The starting design is a nanobody of 117 residues, modelled against a bacterial DUF3303 domain-containing protein, where it lies across several strands and a neighbouring helical patch.

Target sequence: MRFITTFKKTKECSFGSWLKLVDDLKPHMQKNGLKLIVATETEDGTRIYDIAEAETMEGITAFMSDPEVIRMRQEAGVDTDSQEVVSAVSEYHIFQN

Starting nanobody: EVQLVESGGGLVQPGGSLTLSCAASGFDINAIINAWYRQAPGKKRELVAYITPGGSTSYMKSVKGRFTISRDNAKNSVYLQMNSLRAEDTAVYYCAALDFGGGDLYWGQGTLVTVSS

This is the structural model for those sequences.
């Protein structure tokens, strides 16, 4: 399963700080069959869009409902209630220019 | 309380058609991912199809072109139209709802589909 997803964060949570959070979350994502492919931040610094992959819906629920994951994301400045799916997607490509 | 109730299962001949319904209560189905899963005897439960809040859909390879997932927001219901049914489609079919933001996953009780001559 592959999705474009989005969520809000505080401006004080820089993109670099968010990338640090993603790195800290990596064991939790791997345990639940999740990975991030690409991410970007809106110009105002308040929203992330990403392409995410999940092996199962159960892995999504286990990750998103894990109290430790929720705490880590909220402490970094993520609005965990703002998480949403923009679209299901089939293909992606990363250009090396 | 969130509830999902499947209906429309039954016995059908190969090549036949069947429509499954999933009536949702306790939440708004246009804000979540809705899915159909199935489980054949002695097999793992497998994802058949899903529909996102924005209306994008995905299907497992073996049902693509034969099955159609749809949503009727006015009836708070999700449907699976199954055409060109095969013996291997025999399973208990489950409606599932994923609140992506909250990480909650809800299941219905299942409806049996038997494809046999």
């Amino acid at each position: 399963m592959r999705f474009i997803t989005t969520f809000k964060k505080t401006k004080e949570c820089s993109f670099g700080s968010w990338l640090k959070l993603v790195d800290d979350l990596k064991p939790h994502m791997q345990k639940n069959g999740l990975k991030l492919i690409v991410a970007t931040e809106t110009e105002d610094g308040t929203r992330i869009y990403d392409i995410a992959e999940a092996e199962t819906m159960e892995g999504i629920t286990a990750f998103m409902s894990d109290p430790e994951v929720i705490r880590m994301r909220q402490e970094a400045g993520v609005d965990t209630d703002s998480q949403e799916v923009v679209s299901a997607v089939s293909e992606y490509h990363i250009f090396q220019n | 309380e969130v509830q999902l109730v499947e209906s429309g299962g039954g016995l059908v001949q190969p090549g036949g058609s069947l429509t499954l319904s999933c009536a949702a209560s306790g939440f708004d189905i246009n804000a979540i991912i809705n899915a159909w899963y199935r489980q054949a005897p002695g097999k793992k439960r497998e994802l058949v199809a899903y529909i996102t809040p924005g209306g994008s859909t995905s299907y497992m390879k073996s049902v693509k072109g034969r099955f159609t997932i749809s949503r009727d927001n006015a009836k708070n219901s999700v449907y699976l139209q199954m055409n060109s049914l095969r013996a291997e489609d025999t399973a208990v079919y489950y409606c599932a709802a994923l609140d992506f933001g909250g990480g909650d996953l809800y299941w219905g009780q299942g409806t049996l589909v038997t494809v046999s001559s």

Every complex described here is a computed model, and every binding outcome is a prediction drawn from such models rather than a measurement. Residues are numbered sequentially along each chain, not by an antibody scheme.

On the strand side, the binder's Ile33 in CDR1 and Tyr50 and Thr52 in CDR2 gather around target Phe3. On the helical side, the binder's Ala35, Tyr37, Leu98 and Leu105 meet target Met57, while Phe100 in CDR3 spans both regions. From the framework, Leu47 touches target Met1, and Arg45 forms a salt bridge with target Glu58. Each variant is built on the template, meaning the best design so far.

## Variant 1

Q: Binder Leu98 rests against Met57 and Ile60 in a target helix. Is L98T an improvement over the template for binding?

A: No, it is predicted to be a step backward. The variant has no reliable modelled position on the target. Threonine is shorter and more polar than leucine, so it probably covers these hydrophobic side chains less well.

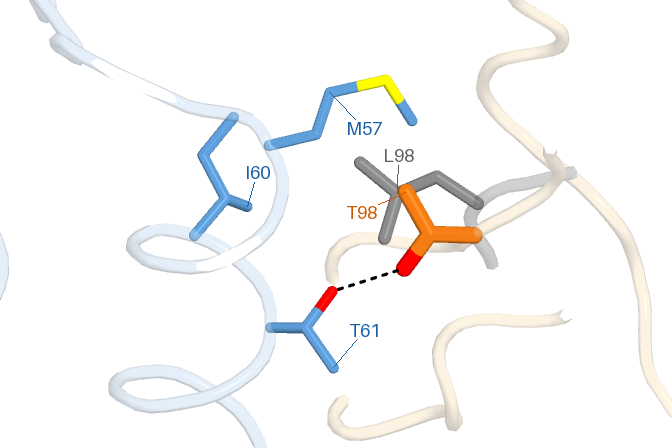
L98T, with the old side chain in gray, the new one in orange, and target Met57, Ile60 and Thr61 in blue. Only one of the repeated predictions is pictured each time, with dashes for its possible hydrogen bonds; the description keeps to bonds found in a majority of the models.

## Variant 2

Q: L98N puts an amide in place of the same leucine, beside target Met57 and Ile60. Which label fits: beneficial, detrimental or neutral?

A: Detrimental, with a large predicted loss and no dependable pose. Asparagine is close to leucine in shape, which suggests that polarity is the trouble: an amide gives up water on burial, and these greasy neighbours offer little in return.

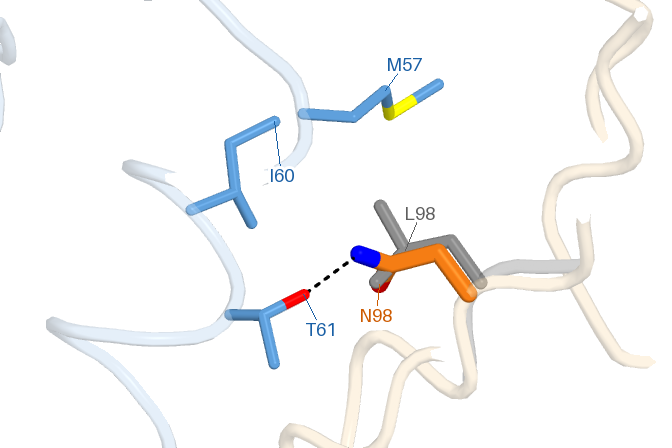
L98N beside target Met57, Ile60 and Thr61.

## Variant 3

Q: Binder Tyr50 contacts target Met1, Phe3, Met57 and Ala88, binder Ser56 hydrogen-bonds to that alanine's backbone, and binder Gly103 skims the helical patch. Would Y50I+S56R+G103S compromise the binder's hold?

A: Yes, the predicted hold weakens, and the placement becomes uncertain. Losing a broad aromatic ring is a plausible cause, though any of the edits could contribute.

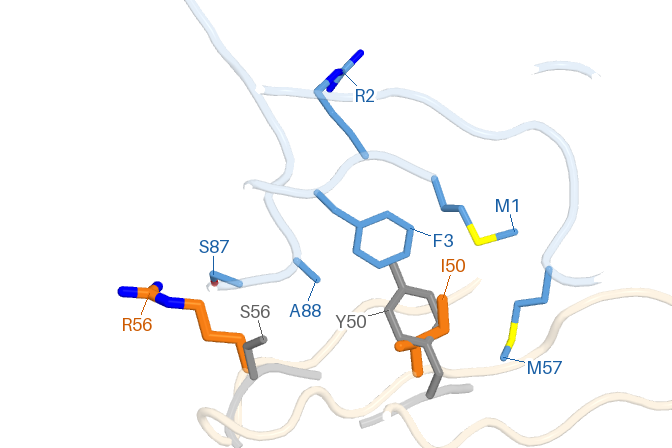
Y50I and S56R with target Met1, Phe3, Met57 and Ala88.

## Variant 4

Q: Y50A+F100V+L105N replaces binder Tyr50 again, along with Phe100, which touches target Thr5, Ile60, Gln83, Glu84 and Val85, and Leu105, which lies on target Met57, Glu58 and Thr61. Does it improve on the template?

A: No, it is a long step backward in the prediction, with no convincing arrangement of the complex. Together the edits remove much of the binder's nonpolar contact surface, which probably explains the loss.

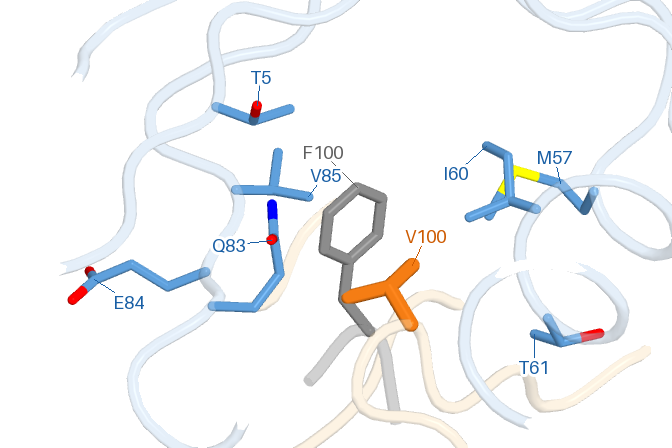
F100V among target Thr5, Ile60, Gln83, Glu84 and Val85.

## Variant 5

Q: Binder Asn30, in CDR1, makes no lasting contact with the target. Is N30S beneficial, detrimental or neutral?

A: Neutral, as computed, so the template stays. Serine also remains clear of the target, and binder Phe100 loses its contact with target Glu84 at no apparent cost. Exchanging small polar residues outside the interface seems to matter little.

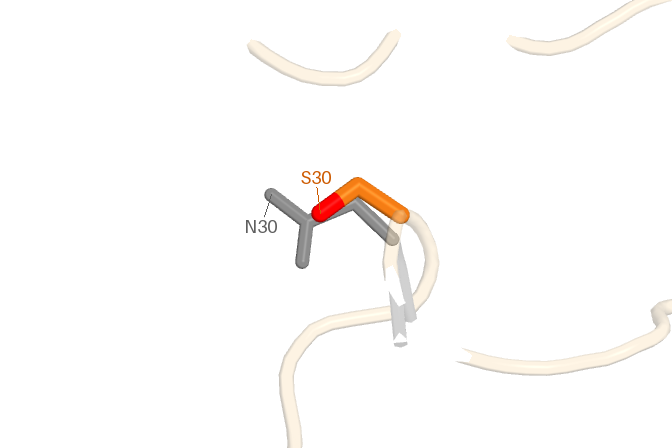
N30S, with no target residue near enough to show.

## Variant 6

Q: Binder Gly101, in CDR3, only grazes target Met64, Thr80 and Gln83. Would G101A loosen the binder's hold?

A: Unlikely; the hold is predicted to tighten, and this variant becomes the template. Alanine settles against target Gln83, although binder Phe100 lets go of target Glu84. The added methyl group may both fill a small gap and restrain a flexible loop.

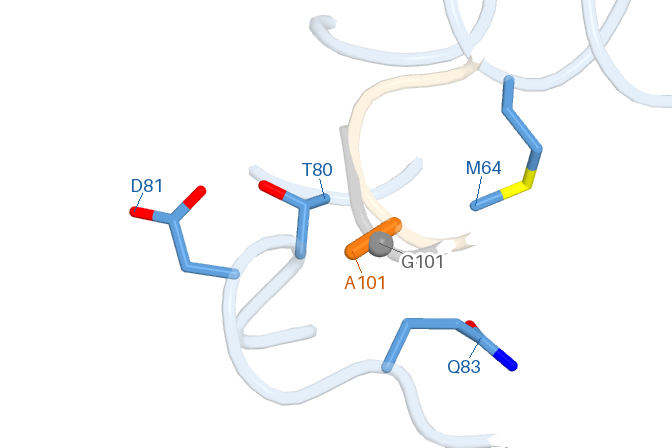
G101A near target Met64, Thr80, Asp81 and Gln83.

## Variant 7

Q: Binder Phe100 now sits among target Thr5, Ile60, Gln83 and Val85. Is F100P an improvement for binding?

A: No, predicted binding falls back, and no trustworthy pose emerges. Proline lacks the reach of a phenyl ring and restricts the backbone, so it probably cannot bridge the target's strands and helix in the same way.

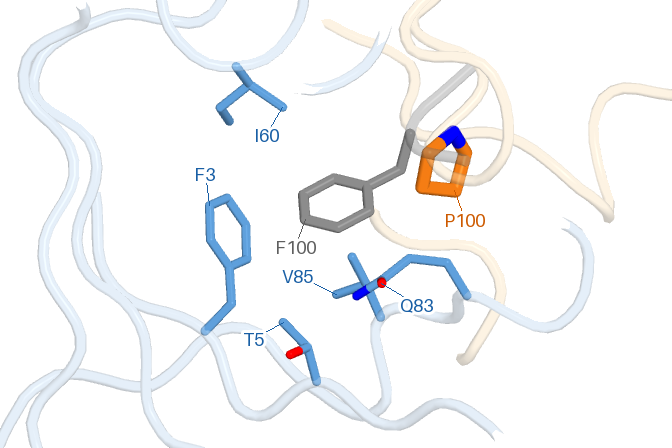
F100P with target Phe3, Thr5, Ile60, Gln83 and Val85.

## Variant 8

Q: In the template, binder Ser56 hydrogen-bonds to target Ser87 and the Ala88 backbone, binder Leu98 meets target Met57 and Ile60, and binder Gly102 brushes target Met64 and Ser65. Is S56Y+L98Y+G102N beneficial, detrimental or neutral?

A: Detrimental, by prediction. The new Tyr56 leans on target Ser87 without the hydrogen bonds, Tyr98 trades target Ile60 for Thr61, and the new Asn102 stays peripheral. Binder Ala35 and Tyr37 lose target Met57, and binder Thr52 loses target Val85, suggesting that the added bulk pushes the surfaces apart.

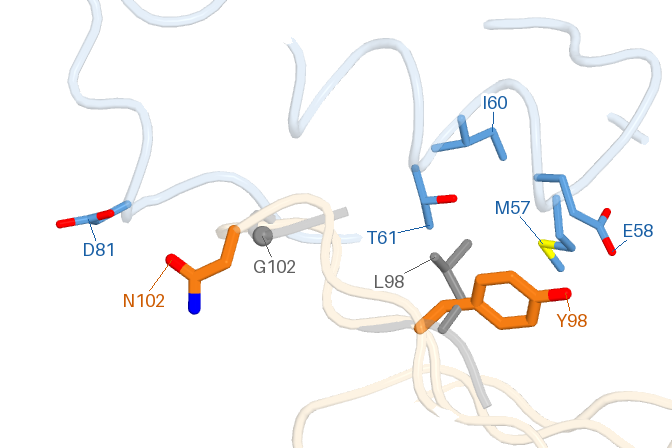
L98Y and G102N with target Met57, Glu58, Ile60, Thr61 and Asp81.

## Variant 9

Q: Y50F+L98T+G103N alters the binder's ring over target Met1 and Phe3, its leucine on target Met57 and Ile60, and Gly103, whose backbone now hydrogen-bonds to target Thr61. Would the hold suffer?

A: Yes, it is predicted to suffer badly, leaving the binder without a clear placement. L98T is already unfavourable alone. Removing the tyrosine hydroxyl or replacing the glycine may add to that cost.

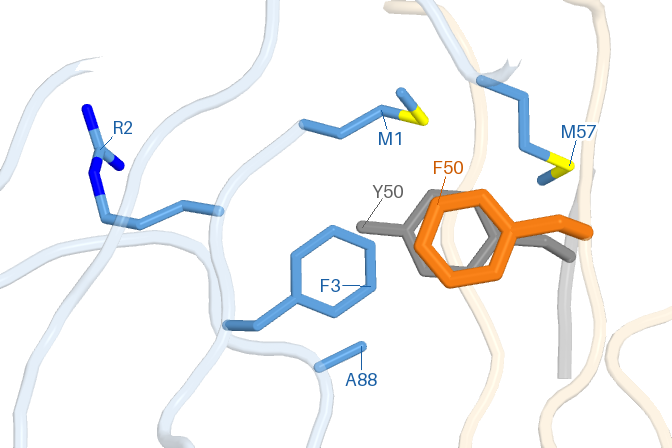
Y50F beside target Met1, Arg2, Phe3, Met57 and Ala88.

## Variant 10

Q: Binder Gly102 makes only glancing contact with target Met64 and Ser65. Is G102K an improvement over the template?

A: Yes, a large predicted improvement, and the edit joins the template. Lysine brushes the same residues just as lightly, so the contacts do not explain the gain. Reduced loop flexibility or longer-range electrostatic attraction is possible, but no salt bridge appears.

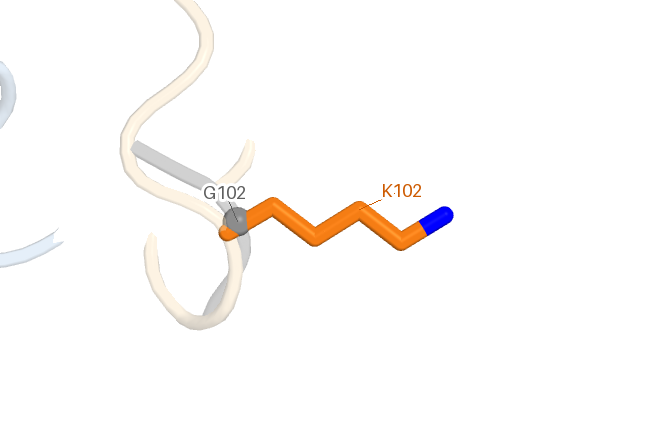
G102K, with no target residue close enough to draw.

## Variant 11

Q: Binder Gly54, in CDR2, has no consistent partner on the target. Which label suits G54S: beneficial, detrimental or neutral?

A: Neutral in the prediction, and the template is unchanged. Serine does gain a hydrogen bond to the backbone of target Val86. Such a bond may merely replace one made with water, giving little net benefit.

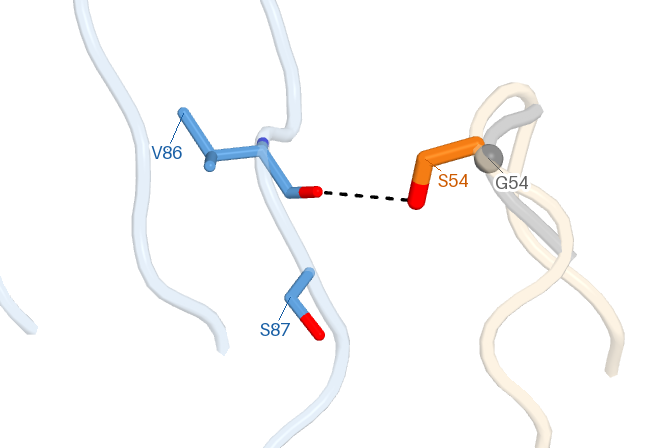
G54S next to target Val86 and Ser87.

## Variant 12

Q: Binder Ile32 has no steady contact, binder Thr52 touches target Phe3, Val85 and Ala88, and binder Ser56 hydrogen-bonds to target Ser87 and Ala88. Would I32F+T52V+S56V compromise the hold?

A: Unlikely; the modelled hold tightens, and all three edits enter the template. Val52 keeps the threonine's partners and adds target Ser87, while Val56 gives up the hydrogen bonds and rests on target Ala88. Nonpolar side chains may suit this strand surface better. Binder Phe32 stays off the target, but an indirect contribution cannot be excluded.

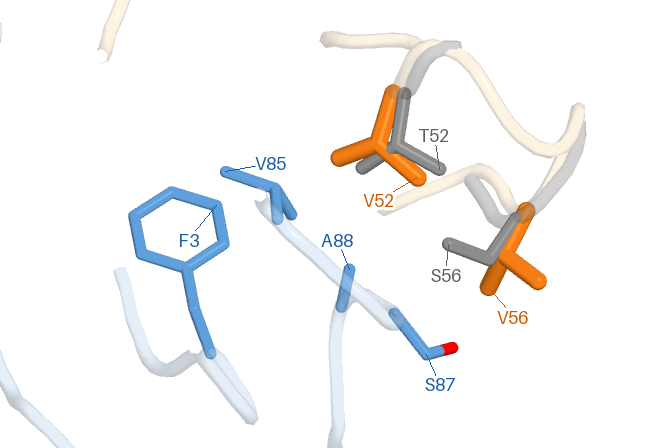
T52V and S56V against target Phe3, Val85, Ser87 and Ala88.

## Variant 13

Q: Binder Phe100 nestles among target Phe3, Thr5, Ile60, Gln83 and Val85. Further along CDR3, Lys102 skims the helical patch and Gly103 bonds to target Thr61. Does F100L+K102V+G103I improve binding?

A: No, predicted binding drops sharply. Leu100 retains only target Val85, the new Val102 makes no stable contact, and binder Ala101 loses target Gln83. Ile103 lies against target Thr61, Met64 and Ser65 but lacks the backbone hydrogen bond. The new packing apparently cannot repay what the loop gives up.

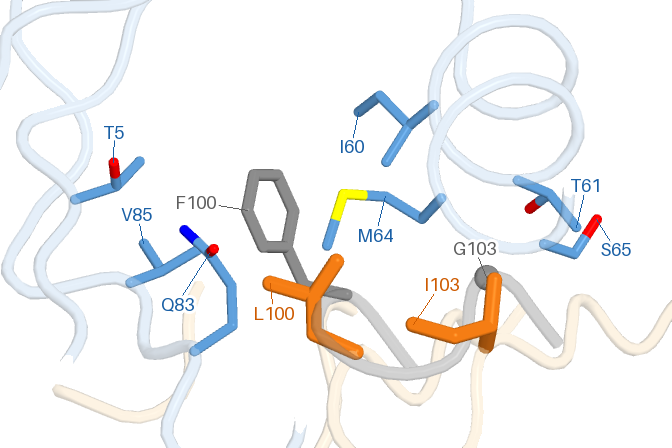
F100L and G103I with target Thr5, Ile60, Thr61, Met64, Ser65, Gln83 and Val85.

## Variant 14

Q: Binder Pro53 just reaches target Val85, binder Leu98 covers target Met57 and Ile60, and binder Lys102 grazes target Met64 and Ser65. Is P53L+L98I+K102Y beneficial, detrimental or neutral?

A: Strongly detrimental, as computed. Tyr102 gains packing and a hydrogen bond with target Asp81, but binder Leu53 has no regular partner and Ile98 hardly reaches the helix. Binder Ile33 also loses target Phe3, and binder Ala35 and Tyr37 lose target Met57. A gain at the rim seems to be outweighed by a loosened centre.

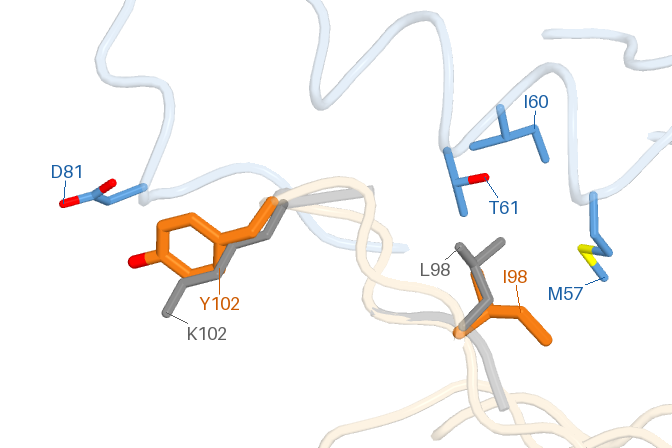
K102Y and L98I with target Met57, Ile60, Thr61 and Asp81.

## Variant 15

Q: Binder Ile33 now touches target Phe3 and Met57, binder Tyr50 touches target Met1, Phe3 and Ala88, and binder Gly103 bonds to target Thr61. Would I33D+Y50D+G103N weaken the hold?

A: Yes, a severe weakening is predicted, and the model cannot place the binder with confidence. Burying carboxylates against a hydrophobic surface is costly and is the likeliest reason, though the glycine edit may contribute.

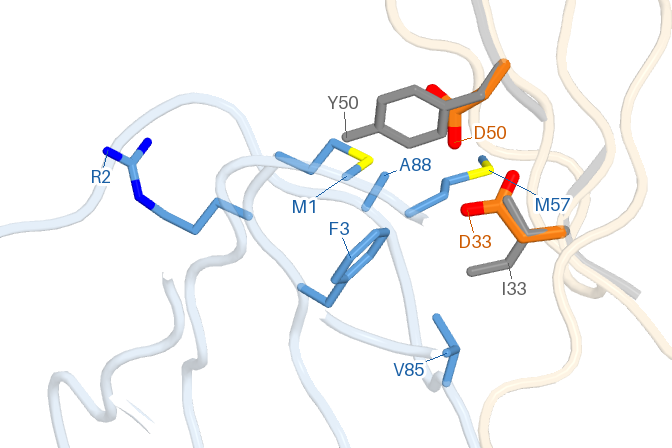
Y50D and I33D, laid onto the template's pose, with target Met1, Phe3, Met57, Val85 and Ala88.

## Variant 16

Q: Binder Val56 sits against target Ala88. Is V56M an improvement over the template?

A: No, it is predicted to be on par, so valine stays. Methionine touches the same alanine and finds no further partner, suggesting that extra length is tolerated here but has little to do.

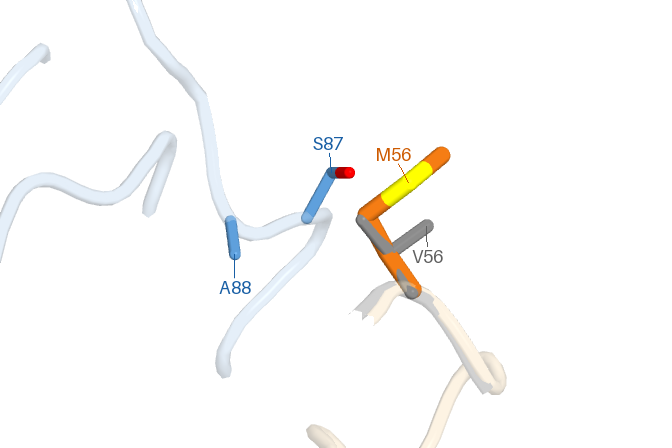
V56M beside target Ser87 and Ala88.

## Variant 17

Q: Binder Asn30 and Asn34 in CDR1, and Gly54 in CDR2, all lack persistent target contacts. Is N30R+N34L+G54S beneficial, detrimental or neutral?

A: Beneficial in the prediction, and all three edits are carried forward. Binder Arg30 and Leu34 remain off the target, and Ser54 only brushes target Val86 and Ser87, so the contacts offer no clear explanation. G54S alone is neutral on an earlier template, which points toward the CDR1 edits or the combination, perhaps acting through loop shape or charge.

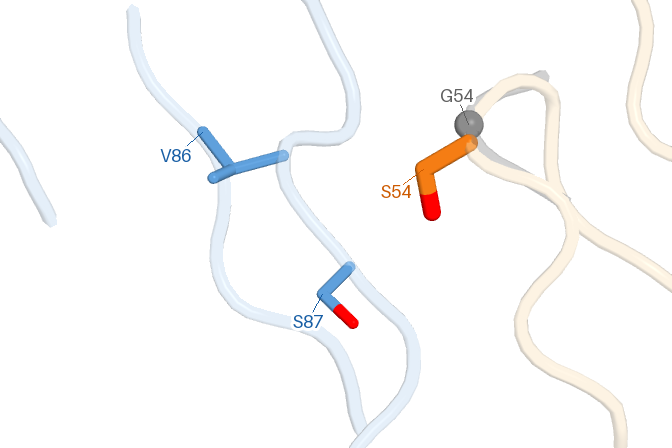
G54S near target Val86 and Ser87.

## Variant 18

Q: L98I+F100L+G103K changes the binder's leucine on target Met57 and Ile60, its ring between the target's strands and helix, and its glycine bonded to target Thr61. Would it compromise the hold?

A: Yes, the predicted hold is far weaker. Ile98 keeps the leucine's partners, and Lys103 gains packing on target Met64, Ser65 and Ile70, a hydrogen bond to the Thr80 backbone and a salt bridge with Asp81. However, the Thr61 bond disappears, Leu100 loses target Phe3, Thr5 and Ile60, and binder Ala101 loses target Gln83. Even a salt bridge seems unable to offset these losses.

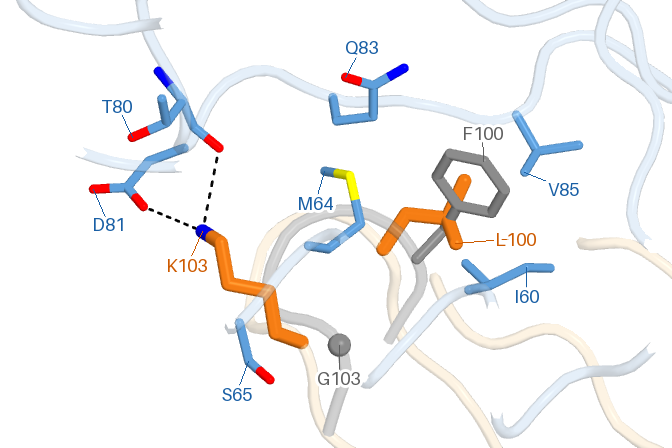
F100L and G103K with target Ile60, Met64, Ser65, Thr80, Asp81, Gln83 and Val85.

## Variant 19

Q: Binder Ile33 touches target Phe3, binder Ala35 touches target Met57, and binder Phe100 reaches from target Phe3 and Val85 across to Ile60. Does I33Q+A35G+F100L improve on the template?

A: No, it is a major predicted setback, with no settled pose. The edits add polarity, remove a methyl group and replace an aromatic ring, probably eroding the hydrophobic centre together.

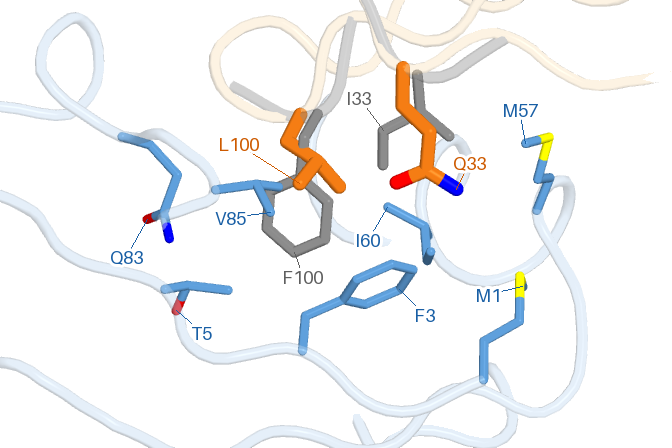
F100L and I33Q with target Met1, Phe3, Thr5, Met57, Ile60, Gln83 and Val85.

## The resulting design

The best design is variant 17, which carries N30R+I32F+N34L+T52V+G54S+S56V+G101A+G102K relative to the start. It is predicted to bind far better than the starting nanobody, and its interface is modelled with confidence.

Final sequence: EVQLVESGGGLVQPGGSLTLSCAASGFDIRAFILAWYRQAPGKKRELVAYIVPSGVTSYMKSVKGRFTISRDNAKNSVYLQMNSLRAEDTAVYYCAALDFAKGDLYWGQGTLVTVSS

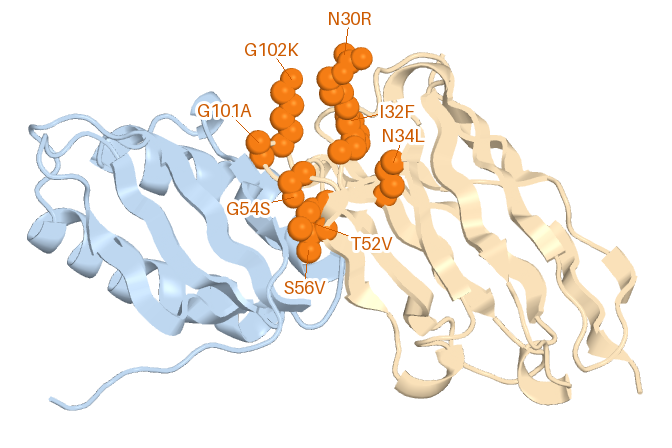
The whole final complex, with the target in pale blue, the binder in pale orange and the side chains that differ from the start as orange spheres.

The predictions favor a binder that covers target Phe3, Met57, Ile60 and Val85 with closely fitting nonpolar side chains. Single edits give the clearest support to binder Leu98 and Phe100. Combined edits also argue, less directly, for keeping the binder's hydrophobic Ile33 and Leu105, small Ala35, aromatic Tyr50, and Gly103 with its backbone bond to target Thr61.

Around that centre, the models favor alanine at binder position 101, against target Gln83, and lysine at 102, although contacts do not explain its benefit. Valines at binder positions 52 and 56 appear to suit the strand surface near target Ala88, with the caveat that they arrive together with I32F.

The changes to avoid, on these predictions, are polar or charged residues in the hydrophobic centre, loss of the aromatic rings at binder positions 50 and 100, and new hydrogen bonds or salt bridges at the rim that come at the expense of central packing.